Client: My target is a ferritin/DPS domain-containing protein: MLEQKLEEILEWLLILSLATKENHWNLRGKEFFYLHEKLDEFHEDITEYADTVAERARAREMYLAPKVSYEFSGESVSYLQVVSGIKSSLESLTMVLSGAIFNITDDLATQDVLIEIKRGVDKWLWMFTESAR

My starting design is an antibody Fv: VH: QVQLVQSGAEVKKPGASVKVSCKAFGYIFIDYSIHWVRQAPGQGLEWVGWIHPFLGRTNYAQKFQGRVTMTRDTSISTAYMELSRLRSDDTAVYYCARLAREEFRLDIWGQGTMVTVSS VL: DIQMTQSPSSVSASVGDRVTIACRASESIGNYLNWYQQRPGKAPQLLIYAASNLASGVPSRFSGSGSGTDFTLTINSLQPEDFATYYCQQSYDSPFTFGGGTKLEIK

Backbone model:
Amino acid sequence: MLEQKLEEILEWLLILSLATKENHWNLRGKEFFYLHEKLDEFHEDITEYADTVAERARAREMYLAPKVSYEFSGESVSYLQVVSGIKSSLESLTMVLSGAIFNITDDLATQDVLIEIKRGVDKWLWMFTESAR
Amino acid sequence: QVQLVQSGAEVKKPGASVKVSCKAFGYIFIDYSIHWVRQAPGQGLEWVGWIHPFLGRTNYAQKFQGRVTMTRDTSISTAYMELSRLRSDDTAVYYCARLAREEFRLDIWGQGTMVTVSS
Amino acid sequence: DIQMTQSPSSVSASVGDRVTIACRASESIGNYLNWYQQRPGKAPQLLIYAASNLASGVPSRFSGSGSGTDFTLTINSLQPEDFATYYCQQSYDSPFTFGGGTKLEIK
């Protein structure tokens, strides 16, 4: 149960990191200068969240085996495609984080780690939600 | 109106494949994951899997692993479910359903696609 | 996989009756439980989510309760349009399994 939940969170984070890098490379349009830089900041944060989840699992003597599959489109993307897609991804991720936090009954340290990650995810969700307006 | 419209009924022989489409109207397709649920005649609902349209990420029930493939074409707001190596017990109505944003719930359902597998 | 068990499998009732349908999870799922209504020949429709929240447009005669492993759907003052099959679904962990359904029939 806990291991499956942490694997699911790690899978979301790793797949989102790949998608974010692709969008960072392939973004076109008049908002390029700003969003290109913000996507790198976002990628740094989600990569750190992934590392935190994996290392917390190791501290619990778990070896996570996330199933990561991502098909690169190889196409240019617009500002609205990027912000809407990342917003949607973060909505899914924060829902998964909420479920995992609720499920953890006797491991307050893991719960605290996930709460911290959720705060970061929710802040980015707010940022991308306002950008998608 | 927010709705999901599925492709028409299919009749297939054992061993064949079927690909069911689910086209979204009235909302931003990439904002919502699509779940697939089936119902054999006279039976209950069975969860098949989901696809996240932006990421292309999928998750399948173990029973279907290796036989089901979920894809999408975001340019036409359409999700697909392909089931291969069909058996007679795959005969069912296949539904697509939209996952709501804030809380897990399947809030909009397609009309269903009857897939009949017979010798 | 989390198994969802509904009881009873069918209920005969009259208009105006109060009906209670039970759903039990094989392990604790918190409040991550949804109820769907399916009329004959139609797709399922969301009725209740997060154990107790009414979906938009659902009449107040429907209510949901429970947490953990034991959940209840209650229909007060049954109406003709309520004769349908009802499914619970856990939304806690993949695969997001459904109960076997409860068919509500007119007596």
């Amino acid at each position: 149960m806990l291991e499956q939940k942490l694997e699911e969170i790690l899978e979301w984070l790793l797949i989102l990191s790949l998608a974010t890098k692709e969008n960072h490379w392939n973004l076109r349009g008049k908002e390029f200068f700003y969003l290109h830089e913000k996507l790198d900041e976002f990628h740094e944060d989600i990569t750190e969240y992934a590392d935190t989840v994996a290392e917390r699992a190791r501290a619990r003597e778990m070896y996570l085996a996330p199933k990561v599959s991502y098909e690169f489109s190889g196409e240019s993307v617009s500002y609205l495609q990027v912000v809407s897609g990342i917003k949607s991804s973060l909505e899914s991720l924060t829902m998964v984080l909420s479920g995992a936090i609720f499920n953890i009954t006797d491991d307050l340290a893991t719960q605290d780690v996930l709460i911290e990650i959720k705060r970061g995810v929710d802040k980015w969700l707010w940022m991308f939600t306002e950008s998608a307006r | 109106q927010v709705q999901l419209v599925q492709s028409g009924a299919e009749v297939k022989k054992p061993g064949a494949s079927v690909k069911v489409s689910c086209k979204a109207f009235g909302y931003i397709f990439i904002d919502y994951s699509i779940h697939w649920v089936r119902q054999a005649p006279g039976q209950g609902l069975e969860w098949v899997g989901w696809i996240h349209p932006f990421l292309g990420r999928t998750n399948y029930a173990q029973k279907f692993q290796g036989r089901v493939t979920m894809t999408r074409d975001t340019s036409i707001s359409t999700a697909y479910m392909e089931l291969s190596r069909l058996r007679s017990d795959d005969t069912a109505v296949y539904y697509c359903a939209r996952l709501a944003r804030e809380e897990f719930r399947l809030d909009i359902w397609g009309q269903g696609t009857m897939v009949t597998v017979s010798s | 996989d989390i198994q969802m068990t509904q009881s009873p499998s069918s209920v005969s009732a009259s208009v105006g009756d109060r009906v209670t349908i039970a759903c039990r999870a094989s392990e604790s799922i918190g409040n991550y439980l949804n109820w769907y209504q399916q009329r004959p020949g139609k797709a399922p429709q969301l009725l209740i989510y997060a154990a107790s929240n009414l979906a938009s447009g659902v009449p107040s005669r429907f209510s949901g309760s429970g947490s953990g492993t034991d959940f209840t759907l209650t229909i007060n003052s049954l109406q003709p349009e309520d004769f349908a099959t009802y499914y619970c679904q856990q939304s806690y962990d993949s695969p997001f399994t459904f109960g076997g359904g409860t068919k509500l029939e007119i007596k």

How does it sit on the target?

Consultant: The structures and binding effects here are all computed, and none is measured. Numbering runs sequentially along each chain, without an antibody scheme.

The Fv lies against a helical surface. VH Trp50, His52, Leu55 and Arg57, all in CDR-H2, gather around target Trp12, while VH His52 and the CDR-H1 backbone hydrogen-bond to target Ser88. VH Arg57 and Arg101 form salt bridges with target Glu11 and Glu91, respectively, though VH Arg101 also lies near the positive charge of target Lys87. VL reaches target Met1, Lys5, Gly99 and Asn103.

Client: VL Tyr32, in CDR-L1, rests on target Gly99. After Tyr32→Trp, does the binder attach better than before?

Consultant: No, it is predicted to attach about as before. The tryptophan only grazes target Gly99, so the larger ring seems to add no useful packing. The starting design remains the parent sequence.

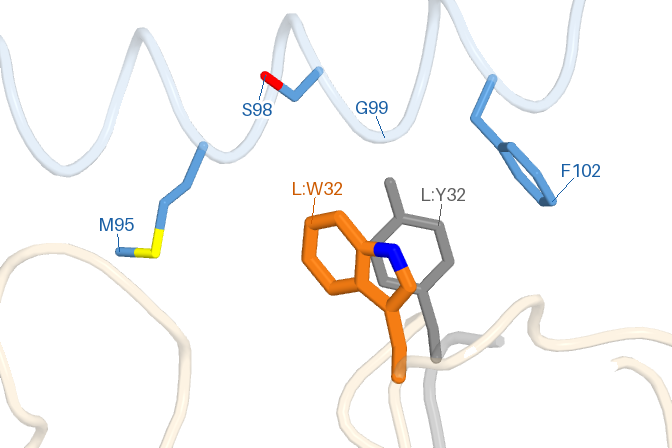
VL Tyr32→Trp, with the old side chain in gray, the new one in orange, and target Met95, Ser98, Gly99 and Phe102 in blue. Here and below, any dashes link polar atoms that lie close in one sampled model; the discussion ignores those that don't recur across predictions.

Client: VH Asp31, in CDR-H1, hydrogen-bonds through its backbone to target Ser88. Does Asp31→Leu make the association less stable?

Consultant: Yes, the predicted association becomes far less stable. The variant cannot be placed reliably, so its contacts are unknown. A branched, hydrophobic side chain may be a poor match for this polar stretch of helix.

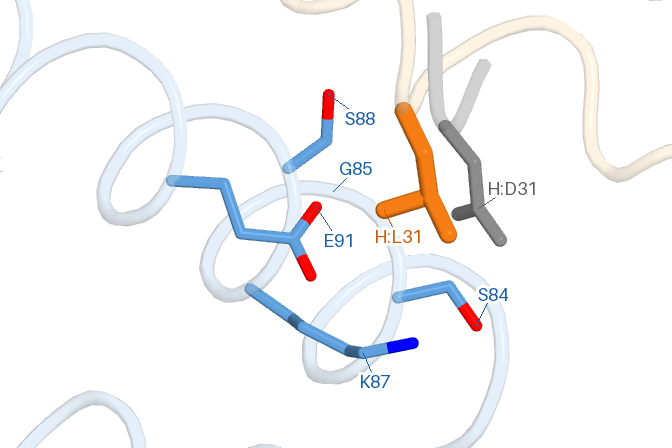
VH Asp31→Leu laid onto the earlier design's pose, with target Ser84, Lys87, Ser88 and Glu91.

Client: VH His52 touches target Trp12, Ser88 and Ser89 and hydrogen-bonds to Ser88. Does His52→Asp improve complementarity at the interface?

Consultant: No, predicted binding worsens, and no dependable arrangement emerges. One plausible reason is the cost of stripping water from a negative charge between a tryptophan and serines.

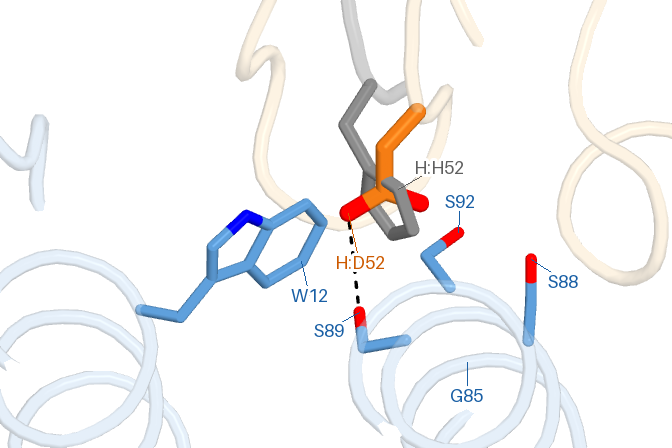
VH His52→Asp with target Trp12, Ser88, Ser89 and Ser92.

Client: VH Leu55 nestles against target Trp12, Ile15, Leu16 and Ser89. Quick check on Leu55→Ile: gain, loss, or wash?

Consultant: A predicted loss, with the new contacts uncertain. Isoleucine has the same size but branches closer to the backbone, which suggests that shape matters on this largely hydrophobic patch.

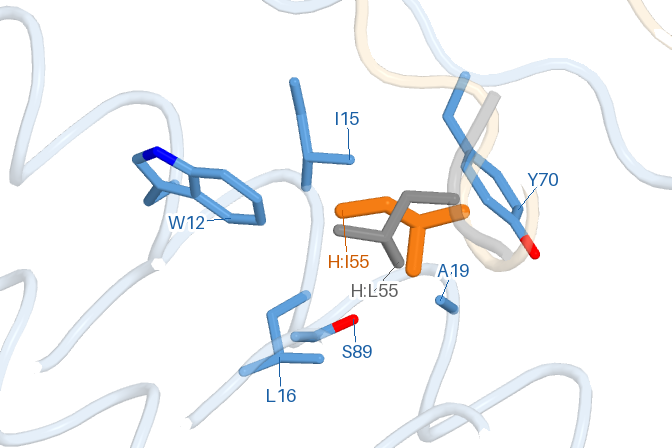
VH Leu55→Ile with target Trp12, Ile15, Leu16 and Ser89.

Client: VL Gly30, in CDR-L1, just brushes target Phe102. Would Gly30→Arg hurt how the binder sticks?

Consultant: Yes, it's predicted to hurt. There is no trustworthy structure to explain why, though the loop may need glycine's flexibility or lack room for a long, charged side chain.

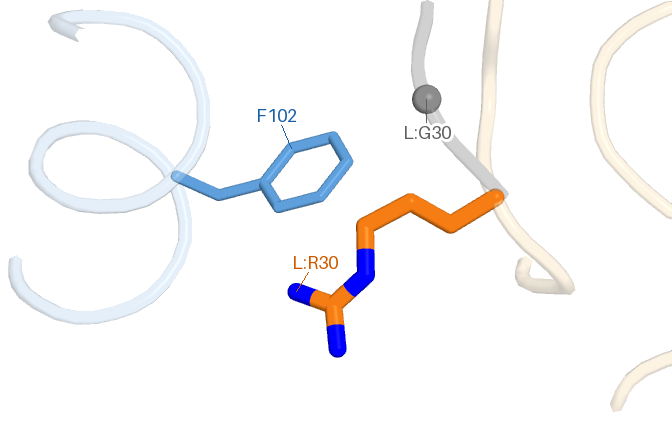
VL Gly30→Arg with target Phe102.

Client: VH Ile30, in CDR-H1, makes a backbone hydrogen bond to target Ser88. Does the binder attach better after Ile30→Lys?

Consultant: No, it is expected to attach far less well, and its placement is unresolved. Lysine could make the same backbone bond, so that contact doesn't explain the result. Perhaps isoleucine's nonpolar bulk helps seat the loop.

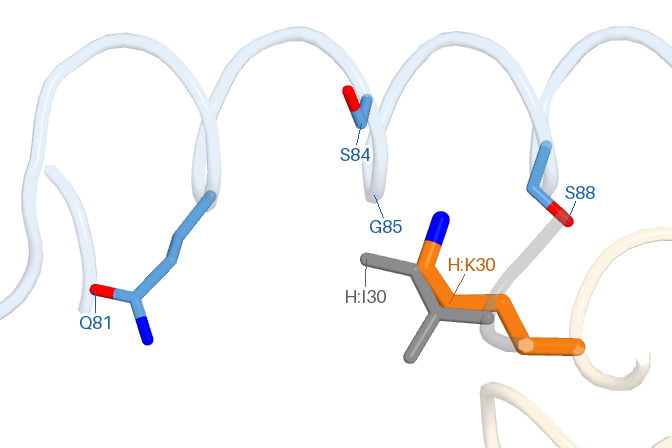
VH Ile30→Lys with target Gln81, Ser84, Gly85 and Ser88.

Client: Back to VH Asp31 and its backbone bond to target Ser88. Does Asp31→Ser destabilize the association?

Consultant: No, the modelled association becomes more stable, and this mutation enters the parent sequence. Serine keeps the backbone bond, and VH Ile28 now meets target Leu80. Given the leucine result, I infer that a small, neutral, polar residue lets the loop settle against the helix.

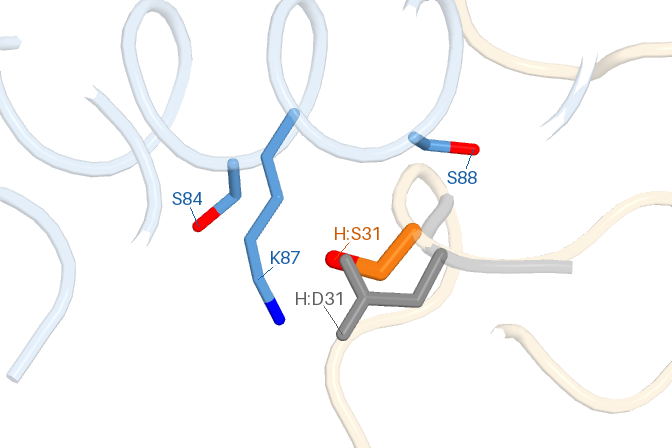
VH Asp31→Ser with target Ser84, Lys87 and Ser88.

Client: VH Phe54, in CDR-H2, lies against target Gly85 and Ile86. Does Phe54→Met improve the fit?

Consultant: No, computed binding is far worse, with no reliable bound geometry. Glycine leaves a shallow hollow on a helix, which a flat ring probably covers better than a flexible chain.

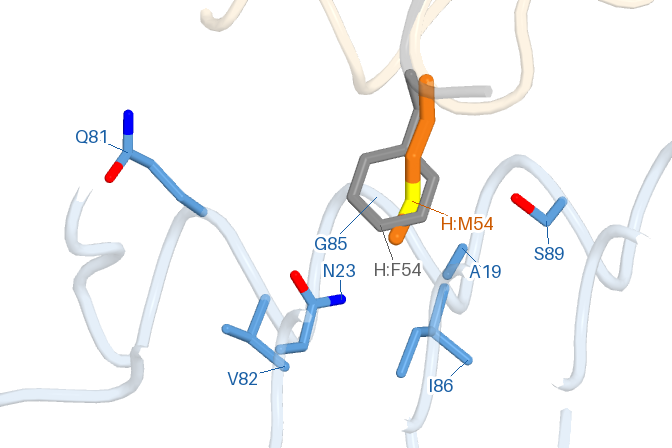
VH Phe54→Met with target Ala19, Gly85 and Ile86.

Client: In this parent sequence, VH Leu55 contacts target Trp12, Ile15 and Leu16. Is Leu55→Trp a gain, a loss, or a wash?

Consultant: A large predicted loss. Where the variant sits is unclear, but the indole is probably too bulky for the space leucine occupies.

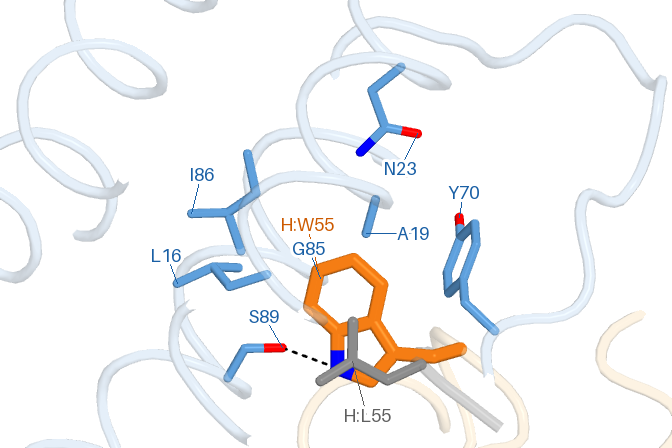
VH Leu55→Trp with target Leu16, Ala19, Tyr70 and Ser89.

Client: VH His52 still touches target Trp12, Ser88 and Ser89, with its hydrogen bond to Ser88. Would His52→Asn hurt binding?

Consultant: No, it's predicted to help a great deal, and it joins VH Ser31 in the parent sequence. Asparagine stays against target Trp12 and hydrogen-bonds to target Ser92 and to both the side chain and backbone of Ser88. Its compact, neutral amide can donate as well as accept hydrogen bonds, which may be why it suits these serines where aspartate does not.

The neighbours adjust too. Relative to the previous parent, VH Ile30 gains contact with target Gly85 and a backbone bond to Ser88, while VH Ser31 trades its bond to target Ser88 for contact with Ser84. VH Phe54 leaves target Ile86, and VL Tyr92 loses its hydrogen bond to target Asn103.

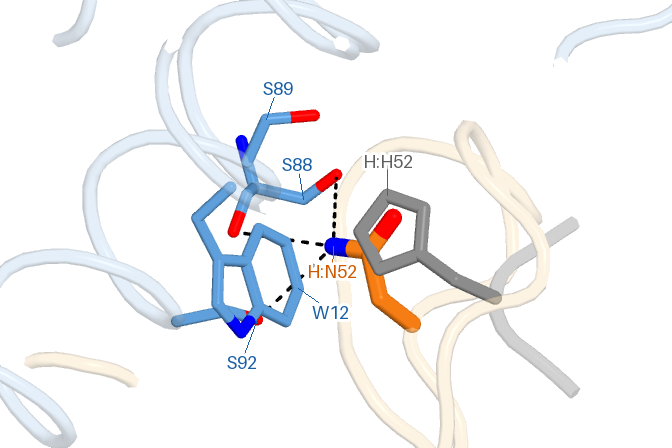
VH His52→Asn with target Trp12, Ser88, Ser89 and Ser92.

Client: VH Tyr32, in CDR-H1, only skims target Lys87 and Ser88. Does Tyr32→Phe make the binder attach better?

Consultant: No, predicted attachment is about the same. Phenylalanine is just as peripheral, so the hydroxyl seems to contribute little. The parent sequence keeps tyrosine.

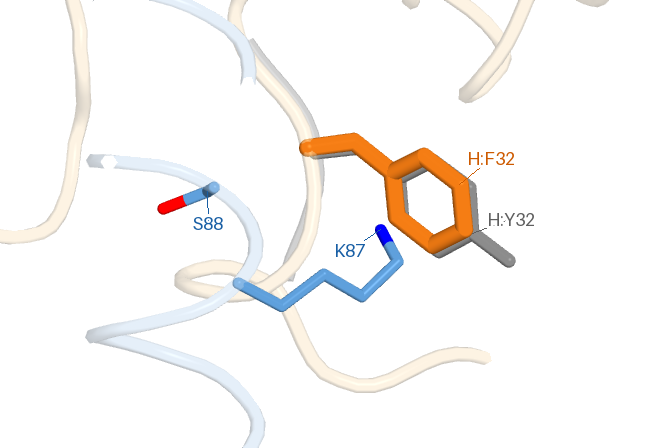
VH Tyr32→Phe with target Lys87 and Ser88.

Client: VH Leu55 now sits against target Trp12, Ile15 and Ser89. Does Leu55→Tyr make the complex less stable?

Consultant: Yes, far less stable in the prediction, and without a well-defined orientation. Together with isoleucine and tryptophan, this points to a site that fits leucine's shape and has little room for an aromatic ring.

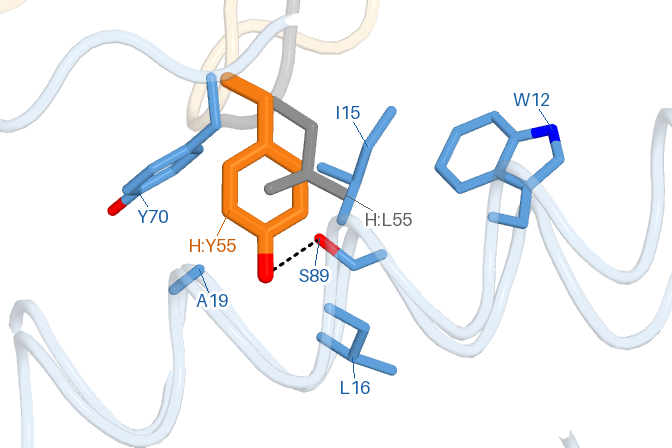
VH Leu55→Tyr with target Trp12, Ile15, Leu16 and Ser89.

Client: VH Asn52 touches target Trp12 and hydrogen-bonds to Ser88 and Ser92. Does Asn52→Tyr improve complementarity?

Consultant: No, predicted binding worsens sharply. Tyrosine contacts target Trp12 and hydrogen-bonds to Ser88, Ser89 and the Gly85 backbone, but the bond to Ser92 is gone and the binder shifts. VL Tyr92 gains contacts with target Lys5 and Asn103, while VH Ile28 loses target Leu80 and VH Ile30 loses target Ser84 and Gly85. The large ring probably pries CDR-H1 away, at a cost the new bonds cannot repay.

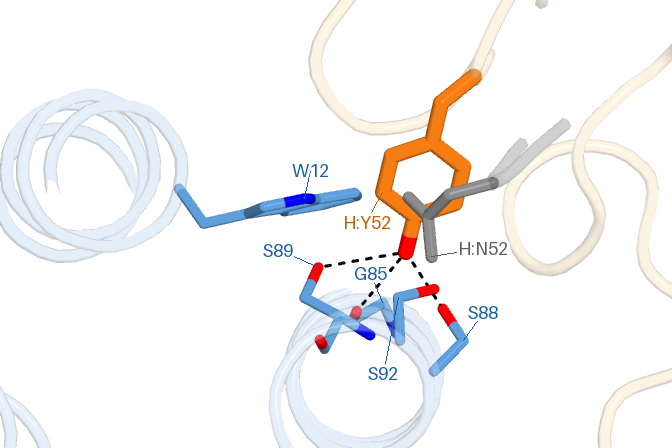
VH Asn52→Tyr with target Trp12, Gly85, Ser88, Ser89 and Ser92.

Client: VH Arg57 lies along target Glu11, Trp12 and Ile15, forming a salt bridge with Glu11. Arg57→Phe: gain, loss, or wash?

Consultant: A predicted loss, and a large one. Phenylalanine keeps target Trp12 and Ile15 and reaches Glu8, while CDR-H1 contacts reshuffle and VH Phe54 regains target Ile86. The missing salt bridge is the likely cause, since a ring can replace arginine's packing but not its charge.

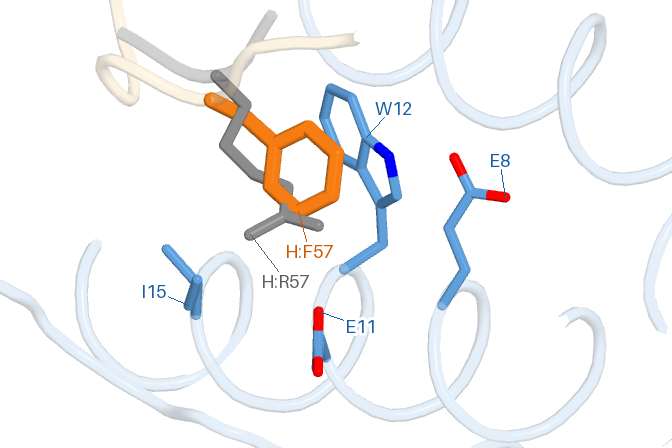
VH Arg57→Phe with target Glu8, Glu11, Trp12 and Ile15.

Client: At this step VH Arg101, in CDR-H3, simply leans on target Glu91. Would Arg101→Tyr hurt how the binder sticks?

Consultant: No, it's expected to help, and the parent sequence takes it on. Tyrosine keeps target Glu91 and adds Thr94, Met95 and Leu125. Elsewhere, VH Trp50 trades target Met95 for Val96, VH Asn52 settles against target Ser92, and VH Ser31 loses its packing against target Ser84. The ring appears to cover a partly hydrophobic patch that arginine leaves unused.

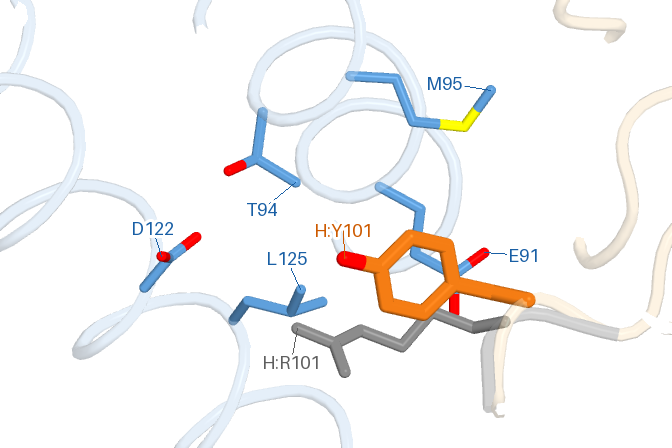
VH Arg101→Tyr with target Glu91, Thr94, Met95 and Leu125.

Client: Which design ranks highest overall?

Consultant: VH Asp31→Ser + His52→Asn + Arg101→Tyr, with VL unchanged, which is predicted to bind far better than the start. Its sequence is: VH: QVQLVQSGAEVKKPGASVKVSCKAFGYIFISYSIHWVRQAPGQGLEWVGWINPFLGRTNYAQKFQGRVTMTRDTSISTAYMELSRLRSDDTAVYYCARLAYEEFRLDIWGQGTMVTVSS VL: DIQMTQSPSSVSASVGDRVTIACRASESIGNYLNWYQQRPGKAPQLLIYAASNLASGVPSRFSGSGSGTDFTLTINSLQPEDFATYYCQQSYDSPFTFGGGTKLEIK

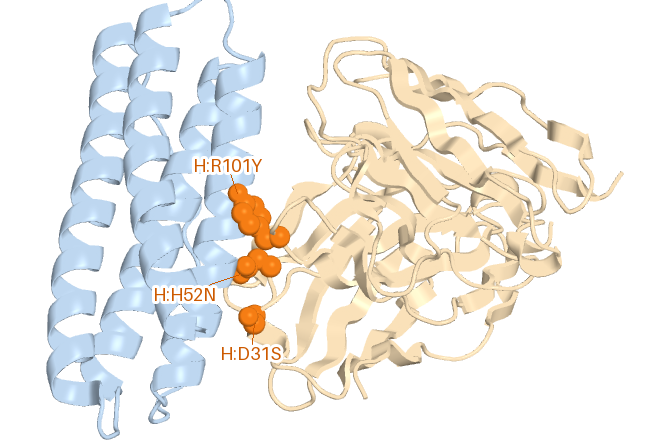
The whole final complex, with the target in pale blue, the binder in pale orange and the side chains that differ from the start as orange spheres.

Client: So what does this target want from a binder?

Consultant: Along the target helix bearing Ser88 and Ser92, the predictions favor compact, neutral, polar residues: asparagine at VH 52 above all, and serine at VH 31. Around them they favor nonpolar side chains of particular shapes, namely VH Ile30 and Phe54 over target Gly85, and VH Leu55 against target Trp12, Ile15 and Leu16. They also favor VH Arg57 opposite target Glu11, and VH Tyr101 on target Met95 and Leu125. VH Trp50, Leu99 and Phe104 and VL Tyr92 and Phe96 add packing in the model, though no step tests them.

They disfavor leucine at VH 31, aspartate or tyrosine at VH 52, methionine at VH 54, and isoleucine or large rings at VH 55. The same goes for losing the salt bridge at VH 57 and for putting a long, positive side chain at VH 30 or VL 30. The aromatic swaps at VH 32 and VL 32, on the fringe of the interface, make little predicted difference.